The target is a HicA family toxin from a type II toxin-antitoxin system. Its site for the nanobody studied here spans several strands, their neighbouring loops, part of a helix and the C-terminal tail.

Target sequence: MARFQAWLGNTGVEHTKHNNGFHVVLRLPDGRMIDCWPSTRKWQLRGQKISRSGKALHDLVRQSLRPWS

Starting nanobody: EVQLVESGGGLVQPGGSLRLSCAASGFTFDDNNIIGWVRRAPGKGEELVARLVLRDGTTSYADSVKGRFTISADISKNTAYLQMNSLRVEDTAVYYCAKRDVPKGITSRYKTYWGQGTLVTVSS

Backbone model:
Amino acid sequence: MARFQAWLGNTGVEHTKHNNGFHVVLRLPDGRMIDCWPSTRKWQLRGQKISRSGKALHDLVRQSLRPWS
Amino acid sequence: EVQLVESGGGLVQPGGSLRLSCAASGFTFDDNNIIGWVRRAPGKGEELVARLVLRDGTTSYADSVKGRFTISADISKNTAYLQMNSLRVEDTAVYYCAKRDVPKGITSRYKTYWGQGTLVTVSS
Repeated sequence: MARFQAWLGNTGVEHTKHNNGFHVVLRLPDGRMIDCWPSTRKWQLRGQKISRSGKALHDLVRQSLRPWS
Repeated sequence: EVQLVESGGGLVQPGGSLRLSCAASGFTFDDNNIIGWVRRAPGKGEELVARLVLRDGTTSYADSVKGRFTISADISKNTAYLQMNSLRVEDTAVYYCAKRDVPKGITSRYKTYWGQGTLVTVSS
């Protein structure tokens, strides 16, 4: 929970918190949405299978926030 | 061959308006595309001034242009636009149209396609 919240704040990615923070929805700049369940360390890019790889989540978000140039 | 060709730049006085066009060829704009307008002024870096996500119509703007610039697209004409109102001298730059494809899957990288640019000069 705390590590996820710190990471989330540091990225500046657009998000909304639901269910008292047990469900967080990320909106990537390209319009894709990610459902995150930090307490069970699961996440899902909408339209894809659920993942438990924290590294893959962080890489995906970082890539989506890259400048255009 | 994917091409983006900007037009509509020119000389305009402060407070004036221009509409830039970005005609696409070699592909058709669709819901998997993100369109951007990027400007480069002499002695300054590149600035993403506007972005349009075609799937849901979501737009965003740099603070420097909010309320003055509007990005849009007409899919039937395969063309994107940047309406620039209340122009200021500091808007003087070369404006580039760019496109990205929304990656499929979680490991894909963006590929960005660029036009050649169109010059906008705002001067008395």

All structures and binding outcomes here are computed, and none is measured experimentally. Numbering runs sequentially along each chain, without an antibody scheme.

At the outset, the binder's framework and all three CDR loops gather around target Trp68, while CDR3 also runs past target Asp30 and Arg32. Each variant is compared with the parent sequence, the best design so far, and only swaps that improve on it are kept.

When you put Arg109 to Phe into the binder, predicted affinity falls. This CDR3 arginine has no steady partner, yet with phenylalanine the binder cannot be placed reliably on the target. The contacts do not explain why.

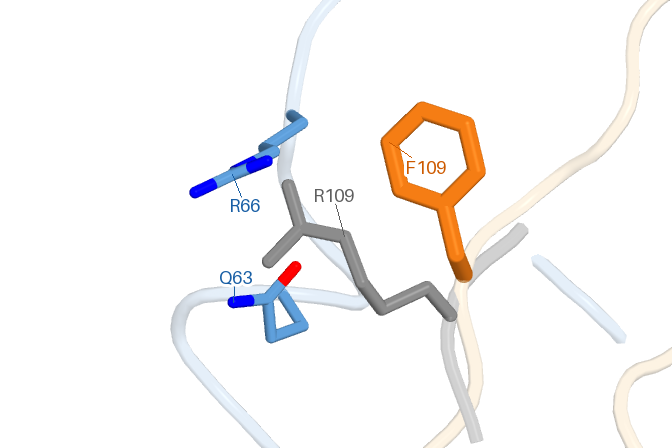
Arg109 to Phe, with the old side chain gray, the new one orange, and target Gln63 and Arg66 blue. Dashes in these pictures mark polar contacts in a single prediction; the text goes by what most predictions agree on, which may be fewer bonds.

Tyr110 to Ile pushes modelled binding downward. The CDR3 tyrosine hydrogen-bonds to target Asp30 and rests against both it and Ser64. Isoleucine cannot offer that bond, and the variant's placement is uncertain.

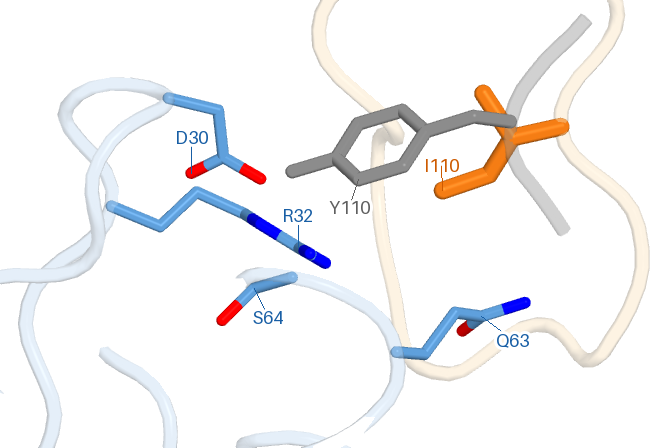
Tyr110 to Ile, with target Asp30, Arg32, Gln63 and Ser64.

Carrying Arg51 to Tyr, the binder forms a weaker predicted interaction than the parent sequence. The CDR2 arginine lies against target Pro29 and Trp68 and hydrogen-bonds to the proline's backbone. No dependable complex emerges with tyrosine, whose rigid ring may be unable to follow the same path.

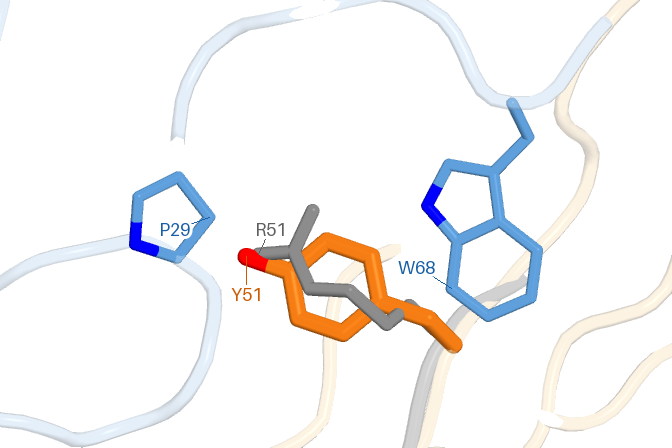
Arg51 to Tyr, laid onto the parent's pose, with target Pro29 and Trp68.

Thr58 to Tyr makes computed binding stronger. At this CDR2 position threonine only grazes target Arg27, whereas tyrosine lies against it and hydrogen-bonds to target Glu14. The longer side chain appears to span a gap, offering a flat face to one residue and a hydroxyl to the other. Tyr58 joins the parent sequence.

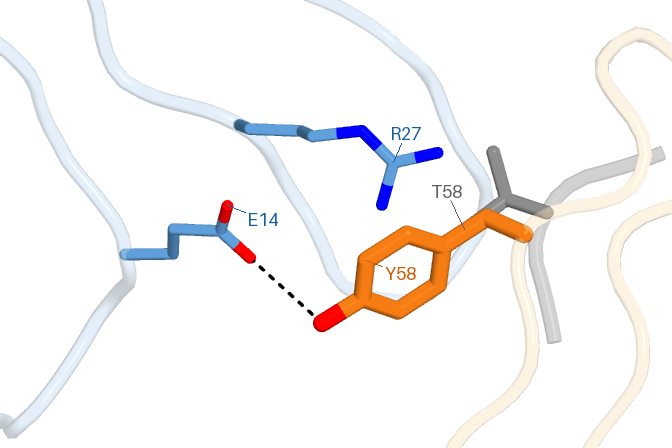
Thr58 to Tyr, with target Glu14 and Arg27.

The predicted interaction between the target and the Ala98 to Glu variant suffers greatly. Alanine, at the base of CDR3, sits against target Trp68. Glutamate probably forces bulk and charge into a tight nonpolar space, and the model finds no convincing fit.

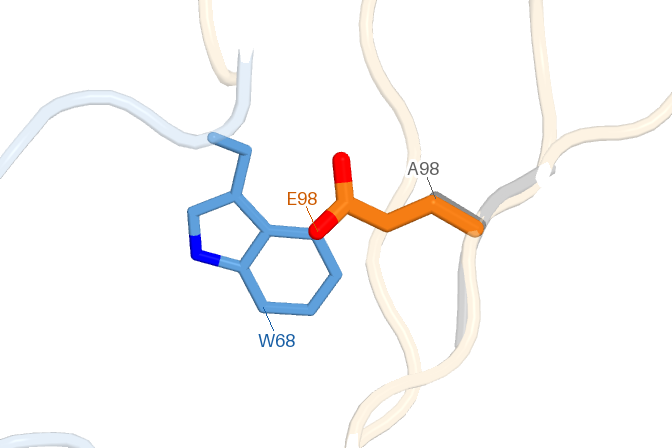
Ala98 to Glu, laid onto the parent's pose, with target Trp68.

When Val102 to Trp enters the binder, expected affinity falls steeply. This CDR3 valine nestles against target Asp30 and Arg32. An indole may be too large for that space, and the binding geometry becomes uncertain.

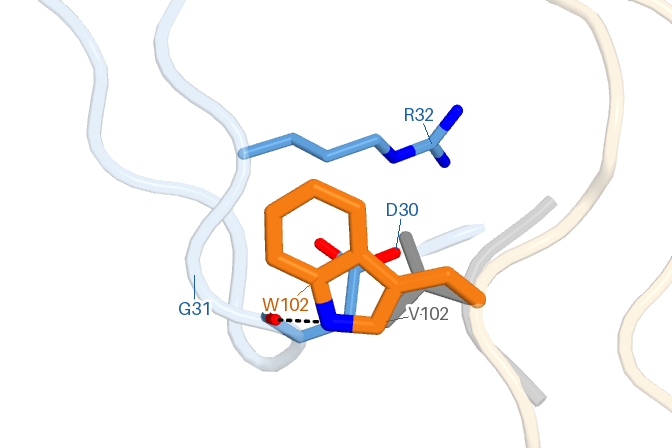
Val102 to Trp, with target Asp30, Gly31 and Arg32.

Tyr110 to Leu pushes predicted binding far downward. Leucine, like isoleucine, lacks the ring and hydroxyl that meet target Asp30, and it too gives no reliable complex. Hydrophobic bulk alone seems insufficient.

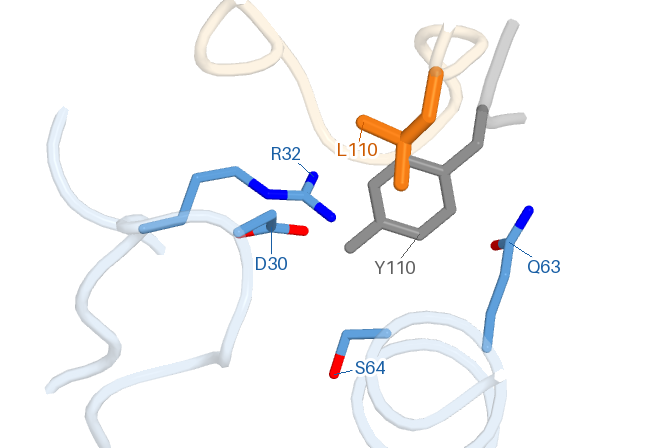
Tyr110 to Leu, with target Asp30, Arg32, Gln63 and Ser64.

Carrying Asp56 to Thr, the binder is predicted to hold the target more weakly. The CDR2 aspartate forms a salt bridge with target Arg27, while neutral threonine finds no lasting partner. Binder Tyr58 also loses contact with that arginine, suggesting that the bridge helps position it.

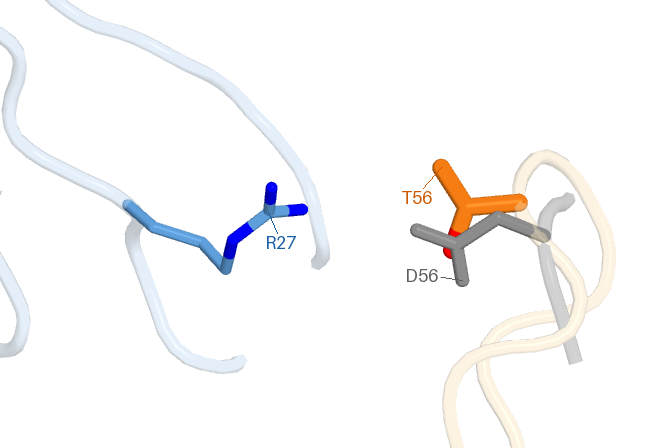
Asp56 to Thr, with target Arg27.

Gly105 to Asp makes modelled binding weaker. The CDR3 glycine hydrogen-bonds through its backbone to target Arg32, which aspartate merely brushes, and binder Val102 leaves target Asp30. The loop may need glycine's conformational freedom here.

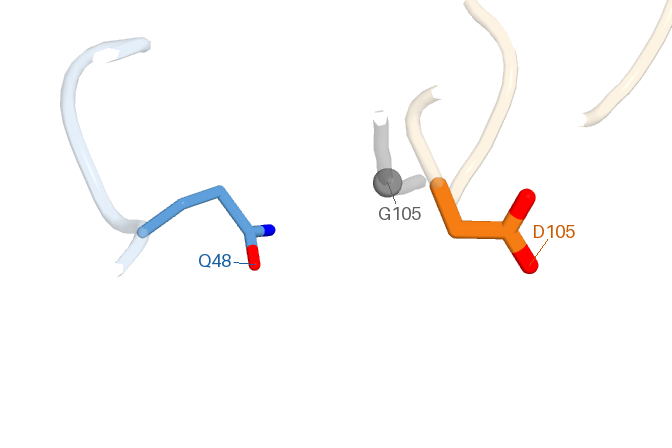
Gly105 to Asp, with target Gln48.

The computed interaction of the Val102 to Arg variant with the target suffers. Arginine keeps valine's contact with target Arg32 but loses Asp30, and binder Ile106 parts from target Trp43. New contacts elsewhere do not compensate. As with tryptophan, size is a plausible cause.

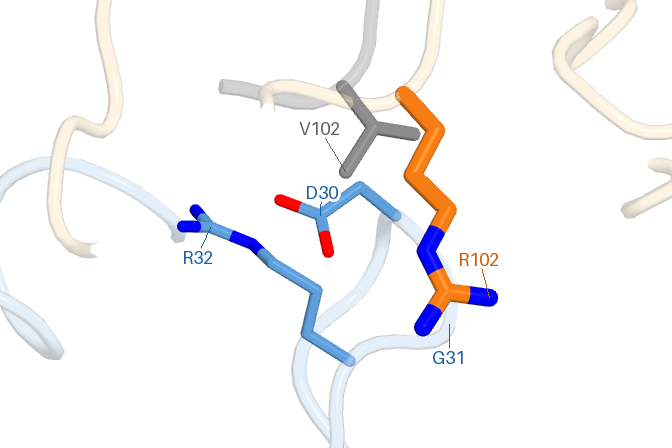
Val102 to Arg, with target Asp30, Gly31 and Arg32.

When you put Ser108 to Gly into the binder, predicted affinity rises. Serine hardly reaches target Gln63, but glycine hydrogen-bonds to it through the backbone. Removing the side chain probably lets CDR3 settle against the helix, even though binder Arg109 now approaches the like-charged target Arg66. Gly108 is carried forward.

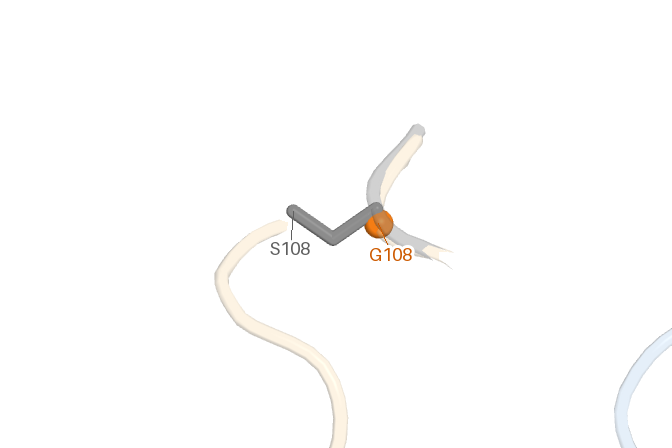
Ser108 to Gly, with no target residue near enough to draw.

Val102 to Tyr pushes computed binding sharply downward. Where valine fits against target Asp30 and Arg32, tyrosine leaves the complex poorly defined, again suggesting limited room.

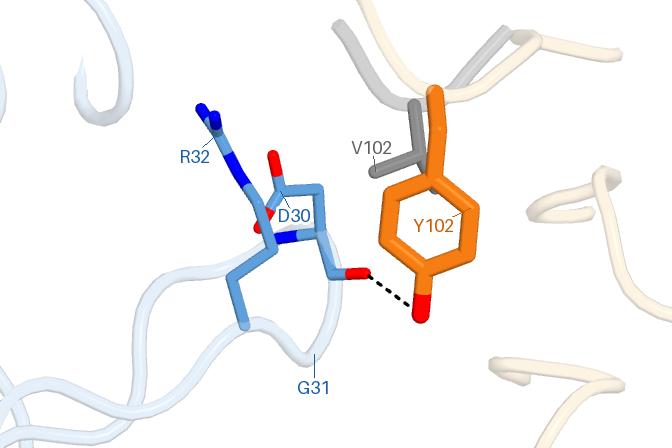
Val102 to Tyr, with target Asp30, Gly31 and Arg32.

Carrying Tyr110 to Gly, the binder forms a weaker modelled interaction than the parent sequence. Glycine gives up the hydrogen bond to target Asp30 and the contacts with Gln63 and Ser64. Binder Val53 and Val102 also leave Asp30, so tyrosine may organize this whole patch.

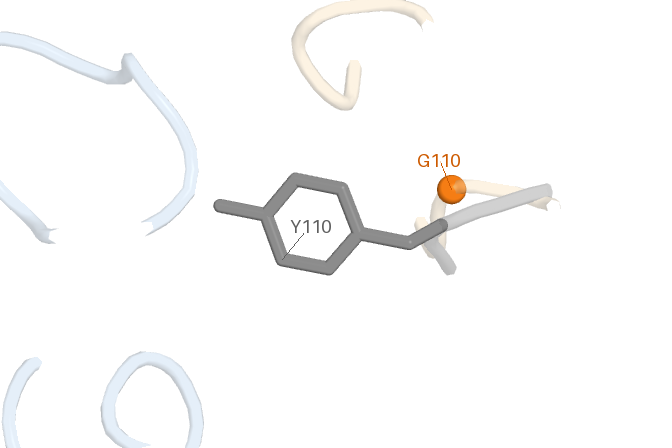
Tyr110 to Gly, with the parent laid onto the new pose and no target residue near enough to draw.

Ile106 to Glu makes predicted binding stronger. In CDR3, glutamate preserves isoleucine's contacts with target Trp43 and Leu45 and adds Gln48, while binder Thr107 gains a backbone hydrogen bond to target Arg32. Its methylenes plausibly cover the nonpolar surface while its charged tip suits the polar edge, though no salt bridge appears. Glu106 is kept.

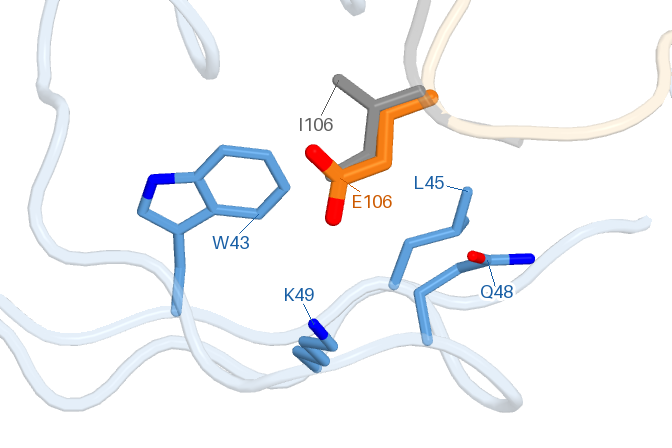
Ile106 to Glu, with target Trp43, Leu45, Gln48 and Lys49.

The expected interaction between the target and the Tyr58 to Asn variant suffers badly. Contacts with target Glu14 and Arg27 vanish, as do the backbone hydrogen bonds from binder Thr107 and Gly108 to the target. Asparagine is polar but, like threonine, apparently too short.

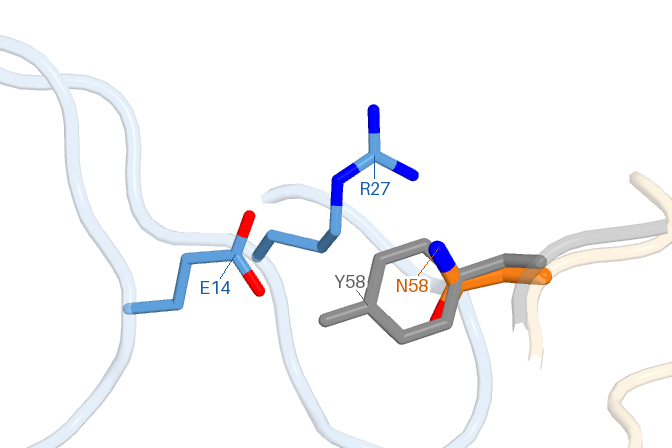
Tyr58 to Asn, with target Glu14 and Arg27.

When Arg100 to Ile enters the binder, predicted affinity falls a long way. The CDR3 arginine hydrogen-bonds to the backbone of target Pro67 and lies along Trp68, likely securing the tail. Isoleucine has neither its reach nor a side-chain donor, and no trustworthy arrangement results.

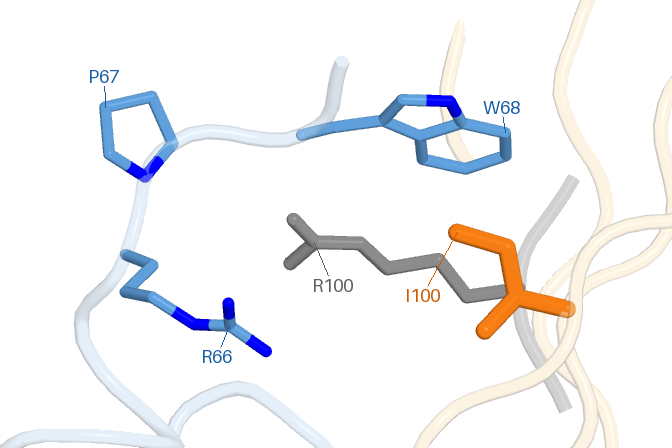
Arg100 to Ile, with target Arg66, Pro67 and Trp68.

Ile35 to Asn pushes modelled binding far downward. Either side chain at this CDR1 position only skims target Trp68, yet binder Glu46, Glu106 and Thr107 all lose contacts. The effect looks indirect, perhaps because a polar residue disturbs the nanobody's own packing.

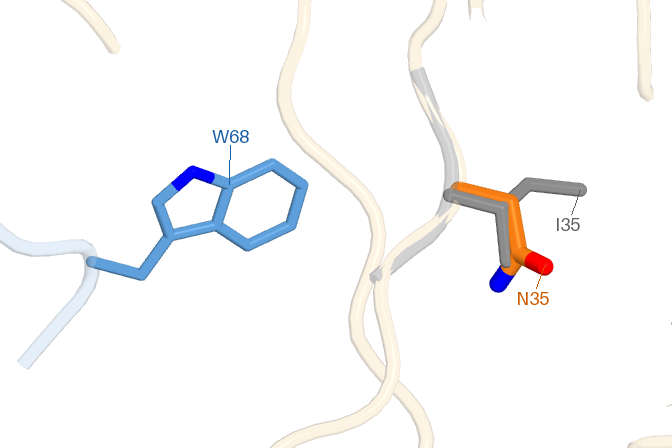
Ile35 to Asn, with target Trp68.

Carrying Arg109 to Leu, the binder forms a much weaker predicted interaction. Arginine by now rests on target Gln63, which leucine scarcely meets. Binder Glu106 also loses target Gln48, and binder Thr107 its bond to target Arg32. Together with the phenylalanine result, this suggests that the loop prefers a long polar residue here.

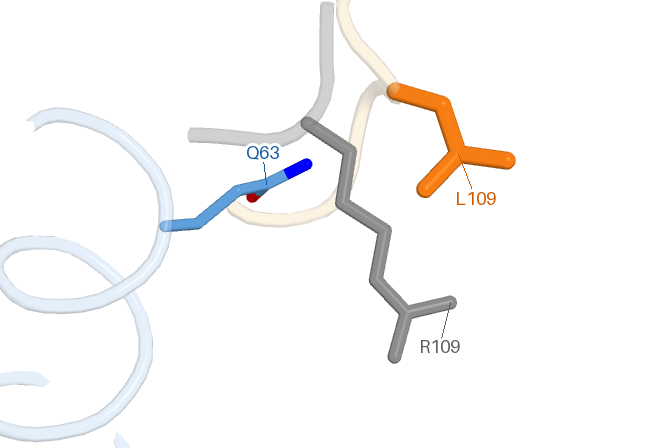
Arg109 to Leu, with target Gln63.

Ile34 to Thr makes computed binding much weaker. The CDR1 isoleucine spans target Asp30 and Trp68, whereas threonine reaches only the tryptophan, and binder Thr107, Arg109 and Thr112 lose contacts too. The larger nonpolar side chain may tie the two parts of the site together.

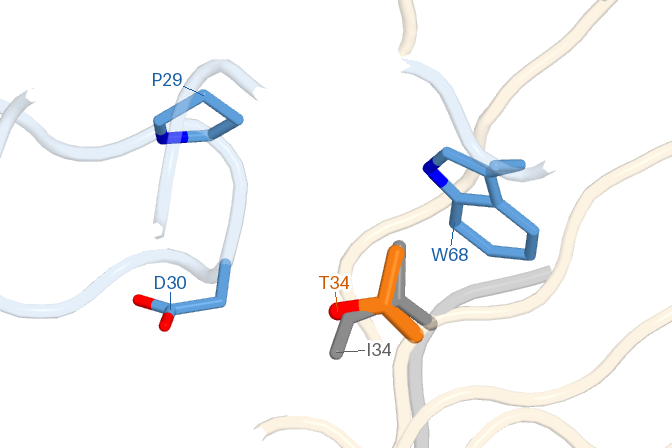
Ile34 to Thr, with target Pro29, Asp30 and Trp68.

The best design combines Thr58 to Tyr, Ser108 to Gly and Ile106 to Glu. It is predicted to bind far better than the starting nanobody, with moderate confidence in its modelled interface.

Final sequence: EVQLVESGGGLVQPGGSLRLSCAASGFTFDDNNIIGWVRRAPGKGEELVARLVLRDGYTSYADSVKGRFTISADISKNTAYLQMNSLRVEDTAVYYCAKRDVPKGETGRYKTYWGQGTLVTVSS

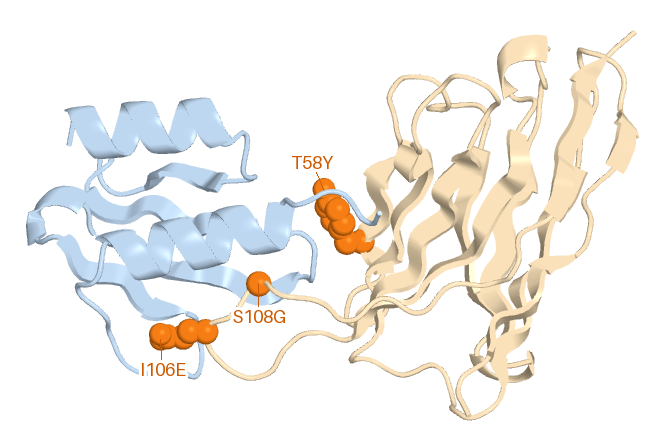
The final complex, with the target pale blue, the binder pale orange and the side chains that differ from the start as orange spheres.

The predictions favor a binder that encloses target Trp68 and engages the stretch from Arg27 to Arg32. Around the tryptophan, the binder does best with a small Ala98, nonpolar Ile34 and Ile35, and arginines at 51 and 100 that reach the target backbone. Target Arg27 is best met by an acid at binder position 56 and a tyrosine at 58, and target Asp30 by the binder's compact Val102 and hydrogen-bonding Tyr110. Elsewhere in CDR3, they favor glycines at 105 and 108 for backbone hydrogen bonds, glutamate at 106 and arginine at 109.

The changes they discourage in the binder are added bulk or charge at 98, 102 and 105, shorter side chains at 58, 100 and 110, polar replacements at 34 and 35, a ring at 51, loss of the acid at 56, and hydrophobic residues at 109.